Antibody mutations against a rice RING-type E3 ubiquitin transferase

Target, the RING-type E3 ubiquitin transferase from Oryza: MGVARLDADDAYRDGGFGAVPATSEAIAGLREARLDDEAMIREEECAVCMEDFEAGDKLRAMPCSHCFHERCIFDWLRVSGICPLCRHRLPTEQS

Starting antibody Fv, with heavy (HC) and light (LC) chains each numbered sequentially: VH: EVQLVESGGGLVQPGGSLRLSCAASGFTFSDYHMHWVRQAPGKGLEWVASIDTDDGDTSYADSVKGRFTISADTSKNTAYLQMNSLRAEDTAVYYCARESTPYGRRPLSTDYWGQGTLVTVSS VL: DIQMTQSPSSLSASVGDRVTITCRASQSVASVVAWYQQKPGKAPKLLIYSAKRLQSGVPSRFSGSRSGTDFTLTISSLQPEDFATYYCQQGLFYPLTFGQGTKVEIK

All structures and changes in binding described here are computed predictions, not measurements.

1. Q: With the starting design as the baseline, what does mutating LC serine 31 to asparagine in CDR-L1 do? A: Predicted binding is about the same, so the baseline stays. Like serine, asparagine rests against target Met50. It adds a hydrogen bond to the target's Ala47 backbone, but LC Arg66 loses one to the Val48 backbone, which may offset it.

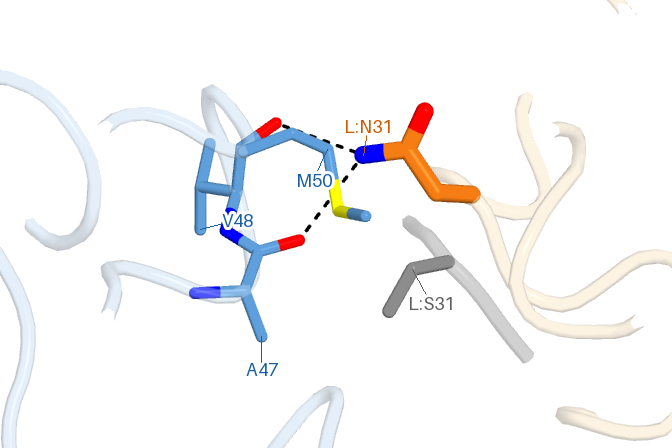
LC serine 31 (gray) to asparagine (orange), with target Ala47, Val48 and Met50 (blue). Throughout, dashed lines are the polar contacts of just the one model drawn; a bond that most other predictions lack is treated as absent in the text.

2. Q: What about LC serine 28 to glycine (CDR-L1) with LC tyrosine 94 to aspartate (CDR-L3)? A: The pair is predicted to weaken binding greatly. Ser28 only grazes target Trp76, whereas Tyr94 lies against target Gly15 and Arg87 and hydrogen-bonds to the arginine. The mutant cannot be placed reliably, and this pairing does not separate the two effects.

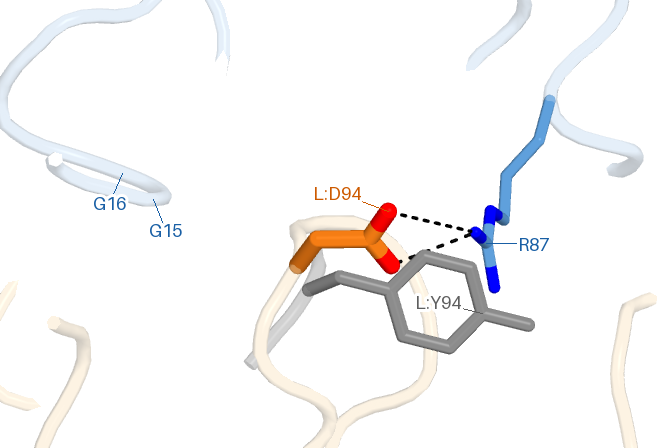
LC tyrosine 94 to aspartate, with target Gly15, Gly16 and Arg87.

3. Q: How does LC proline 95 to tyrosine, in CDR-L3, fare? A: It is predicted to weaken binding sharply. Pro95 has no stable contact with the target and the mutant's placement is uncertain, so contacts offer no explanation. Proline's rigid ring may hold the neighboring loop residues in shape.

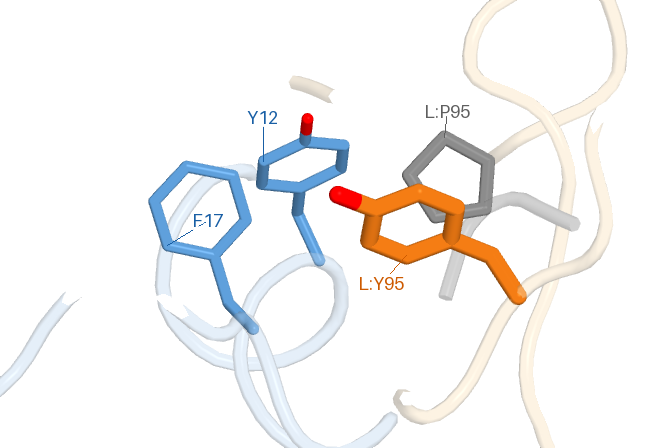
LC proline 95 to tyrosine, overlaid on the baseline pose, with target Tyr12 and Phe17.

4. Q: What follows from LC glycine 91 to arginine, also in CDR-L3? A: Binding is predicted to weaken. Gly91 hydrogen-bonds to target Arg87 through its backbone. No dependable pose emerges for the mutant, but a long, positive side chain could crowd or repel that arginine.

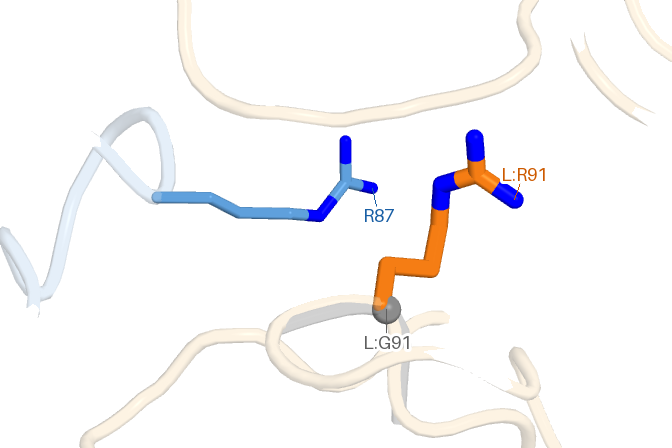
LC glycine 91 to arginine, with target Arg87.

5. Q: And LC phenylalanine 93 to histidine together with LC tyrosine 94 to aspartate? A: This mutant is predicted to weaken binding severely. Phe93 sits against target Gly18, Trp76, Ser80 and Ile82, while Tyr94 holds target Arg87. The new arrangement is unresolved. More polar side chains plausibly suit these surfaces poorly, though neither mutation is isolated here.

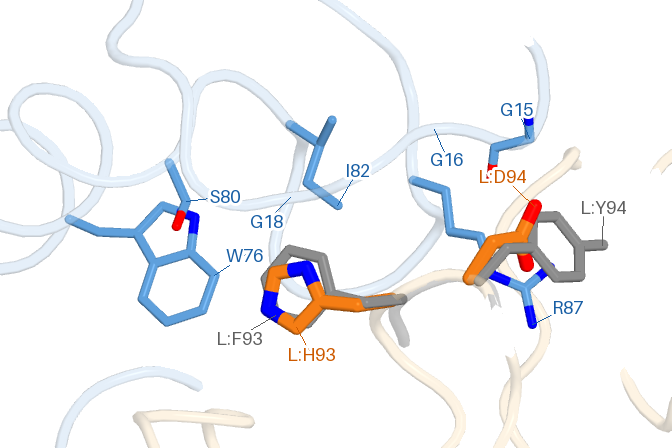
LC phenylalanine 93 to histidine and tyrosine 94 to aspartate, overlaid on the baseline pose, with target Trp76, Ile82 and Arg87.

6. Q: What is the effect of LC alanine 30 to methionine, in CDR-L1? A: It is predicted to weaken binding considerably. Ala30 nestles against target Trp76 and Pro84, and the mutant finds no reliable pose. Methionine's long, flexible side chain may be the wrong shape for this nonpolar spot.

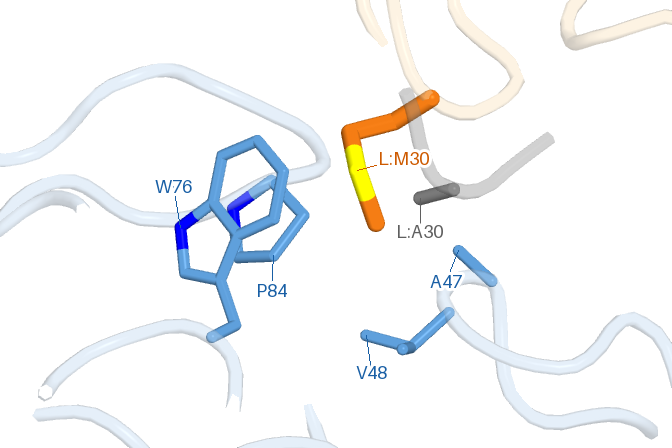
LC alanine 30 to methionine, with target Ala47, Val48, Trp76 and Pro84.

7. Q: What happens with HC leucine 108 to isoleucine, in CDR-H3? A: The swap is predicted to weaken binding. Leu108 lies along target Leu85, Cys86 and Arg87, while the mutant's position is uncertain. Isoleucine is similarly hydrophobic but branches nearer the backbone, suggesting that shape matters here.

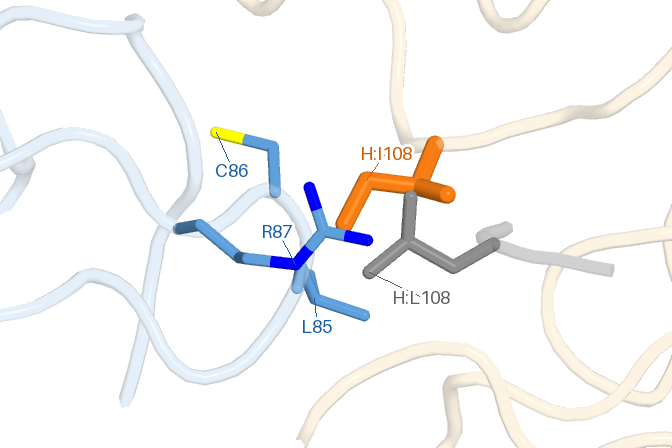
HC leucine 108 to isoleucine, with target Leu85, Cys86 and Arg87.

8. Q: How do LC leucine 92 to phenylalanine and LC phenylalanine 93 to tyrosine perform together? A: They are predicted to weaken binding greatly. In the baseline both residues cover target Trp76 and Ile82, and Leu92 also meets Pro84 and hydrogen-bonds to Arg87 through its backbone. The mutant cannot be placed with confidence; either the added bulk or the hydroxyl might spoil a close fit.

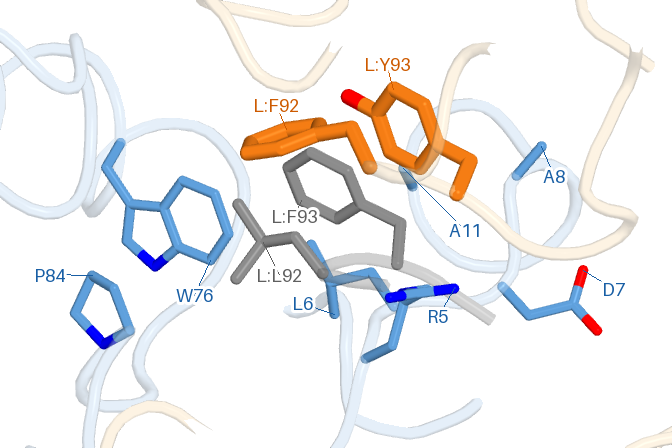
LC leucine 92 to phenylalanine and phenylalanine 93 to tyrosine, with target residues including Arg5, Leu6, Trp76 and Pro84.

9. Q: What does LC serine 31 to phenylalanine do? A: It is predicted to strengthen binding and becomes the baseline. Serine touches only target Met50, but the ring spans Val48, Cys49 and Met50, probably burying more nonpolar surface. The antibody also shifts: among other changes, HC His33 gains a hydrogen bond to target Arg87, and LC Lys52 loses its salt bridge to target Glu45.

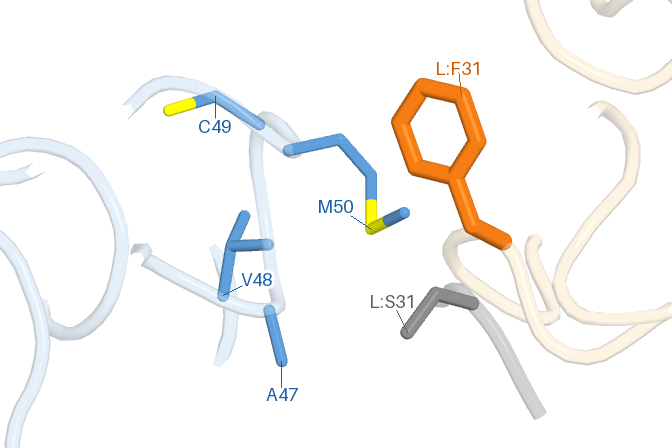
LC serine 31 to phenylalanine, with target Ala47, Val48, Cys49 and Met50.

10. Q: What about LC glycine 91 to alanine? A: Predicted binding hardly changes, and the baseline stays. The backbone hydrogen bond to target Arg87 survives, so a methyl group seems tolerable. As the pose shifts, HC Pro107 meets target Leu85, while HC His33 releases target Arg87 and LC Phe93 leaves target Ala19.

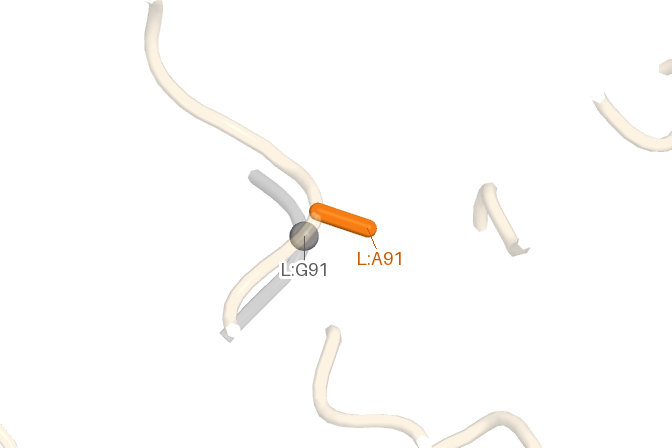
LC glycine 91 to alanine, with no target residue near enough to draw.

11. Q: What comes of HC tyrosine 103 to aspartate (CDR-H3) plus LC phenylalanine 93 to methionine? A: Together they are predicted to weaken binding. Position 103 only brushes target Arg42 either way, and aspartate forms no salt bridge. Phe93 covers target Ala19, Trp76, Ser80 and Ile82, but in the shifted pose methionine reaches only Gly18. That lost packing is a likely, though not isolated, cause.

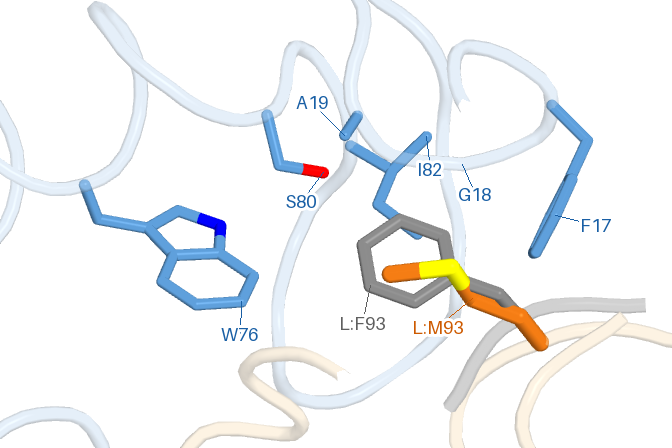
LC phenylalanine 93 to methionine, with target Gly18, Ala19, Trp76, Ser80 and Ile82.

12. Q: How does LC phenylalanine 31 to leucine compare with the baseline? A: It is predicted to weaken binding. Leucine touches target Ala47 in place of Val48, Cys49 and Met50, suggesting that hydrophobicity alone cannot replace the broad ring. The pose also moves, bringing HC Arg105 against the like-charged target Arg42.

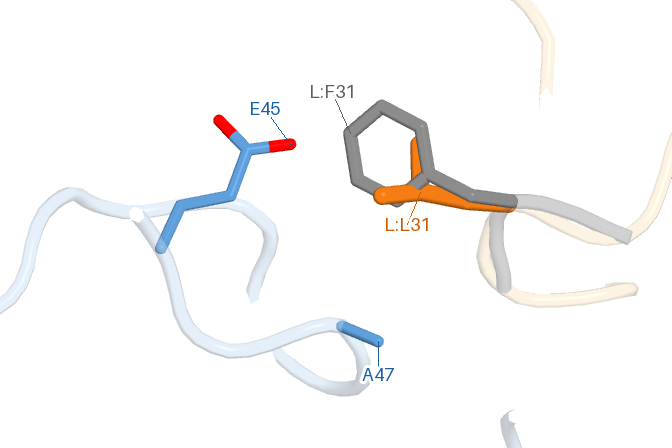
LC phenylalanine 31 to leucine, with the baseline antibody overlaid on the new pose beside target Glu45 and Ala47.

13. Q: What does LC tyrosine 94 to aspartate do alone? A: It is predicted to weaken binding drastically. Tyr94 both leans on target Arg87 and hydrogen-bonds to it, and the mutant has no trustworthy pose. Despite its complementary charge, aspartate is probably too short to do the same job. This mutation could also account for the losses in mutants 2 and 5.

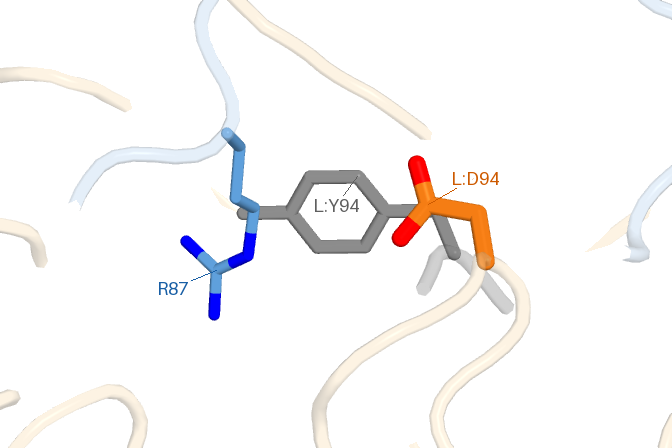
LC tyrosine 94 to aspartate, overlaid on the baseline pose, with target Arg87.

14. Q: And LC phenylalanine 31 to proline? A: Binding is predicted to weaken. Proline touches target Ala47 and Met50 but gives up Val48 and Cys49, again pointing to the value of aromatic coverage. The shifted pose adds some CDR-H3 packing but breaks the salt bridge between LC Arg53 and target Glu45.

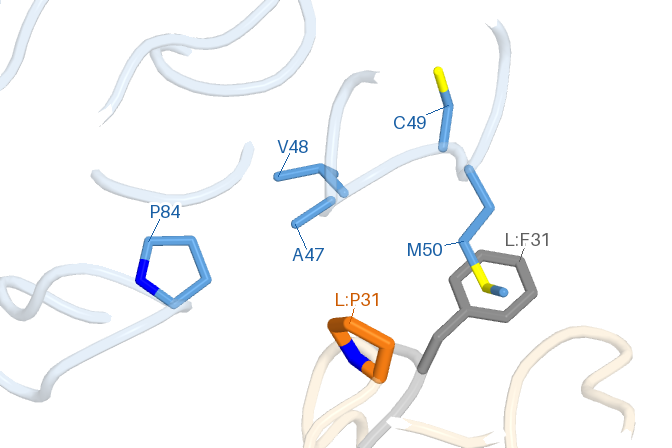
LC phenylalanine 31 to proline, with target Ala47, Val48, Cys49, Met50 and Pro84.

15. Q: What results from HC serine 109 to threonine, in CDR-H3? A: It is predicted to strengthen binding and joins the baseline. Neither residue makes lasting contact with the target, so the effect is probably indirect, perhaps through loop shape. HC Tyr103, Pro107 and Leu108 gain packing against target Arg42, Leu85 and Cys86, respectively, although HC His33 loses its hydrogen bond to target Arg87.

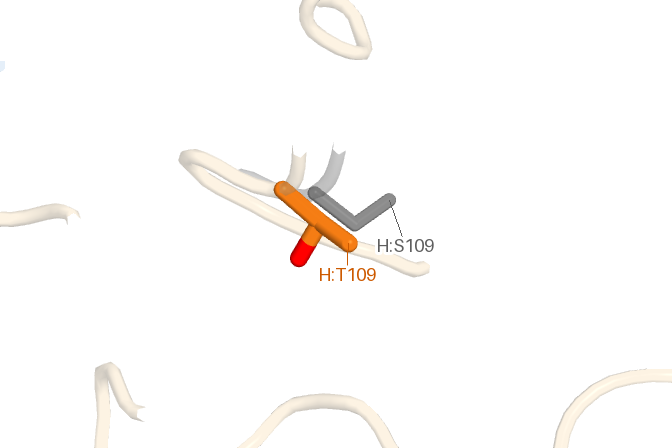
HC serine 109 to threonine, with the previous baseline overlaid on the new pose and no target residue near enough to draw.

16. Q: How does HC leucine 108 to arginine fare? A: It is predicted to weaken binding heavily. Leucine fits against target Leu85, Cys86 and Arg87, and the mutant cannot be placed reliably. Arginine presumably disrupts that fit while bringing a positive charge near target Arg87.

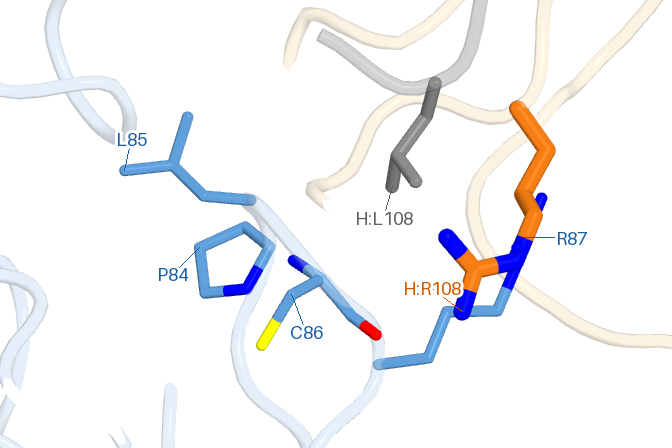
HC leucine 108 to arginine, overlaid on the baseline pose, with target Pro84, Leu85, Cys86 and Arg87.

17. Q: What about HC glycine 104 to glutamine (CDR-H3) with LC alanine 30 to isoleucine? A: The pair is predicted to strengthen binding, and both are kept. Position 104 has no consistent target contact before or after. Ala30 touches only target Trp76 in this baseline, whereas isoleucine also reaches Val48 and Pro84; HC Pro102 meanwhile leaves target Cys86. A compact, branched side chain may fit where methionine did not, but the baselines differ and neither mutation is tested alone.

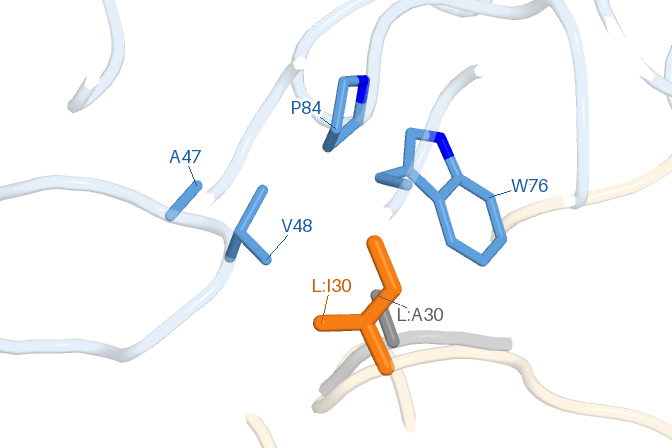
LC alanine 30 to isoleucine, with target Ala47, Val48, Trp76 and Pro84.

The best design overall is mutant 17, which carries LC Ile30 and Phe31 and HC Gln104 and Thr109. Its interface is modelled with confidence, and it is predicted to bind far more strongly than the starting design.

Final sequence: VH: EVQLVESGGGLVQPGGSLRLSCAASGFTFSDYHMHWVRQAPGKGLEWVASIDTDDGDTSYADSVKGRFTISADTSKNTAYLQMNSLRAEDTAVYYCARESTPYQRRPLTTDYWGQGTLVTVSS VL: DIQMTQSPSSLSASVGDRVTITCRASQSVIFVVAWYQQKPGKAPKLLIYSAKRLQSGVPSRFSGSRSGTDFTLTISSLQPEDFATYYCQQGLFYPLTFGQGTKVEIK

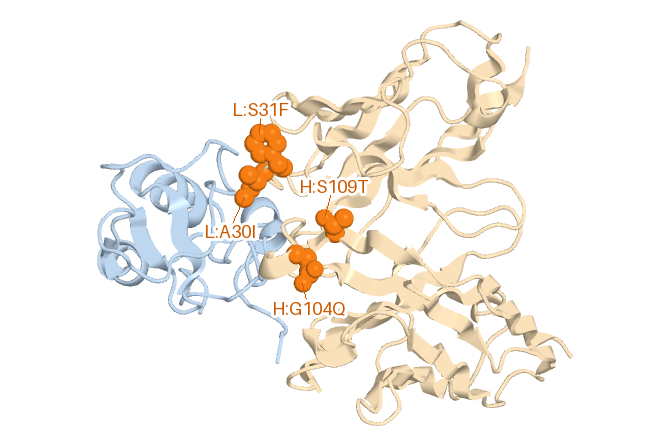
The final complex, with the target pale blue, the antibody pale orange and the side chains that differ from the start as orange spheres.

Against this target, the predictions favor close nonpolar packing. An aromatic ring at LC 31 covers target Val48 to Met50 better than the polar or smaller side chains tried. LC Leu92 and Phe93, probably helped by Ile30, cover the patch around target Trp76, Ile82 and Pro84. HC 108 prefers leucine against target Leu85, with threonine next door at 109.

Target Arg87 is the polar anchor, held by a salt bridge from HC Glu99, the backbones of LC 91 and 92, and LC Tyr94. The predictions favor keeping that tyrosine, a small residue at LC 91 and proline at LC 95. HC Arg105 and LC Arg53 pair with target Glu44 and Glu45 in the final model, though neither position is mutated. They argue against arginine at LC 91 or HC 108, aspartate at LC 94, methionine at LC 30, and even the conservative isoleucine at HC 108.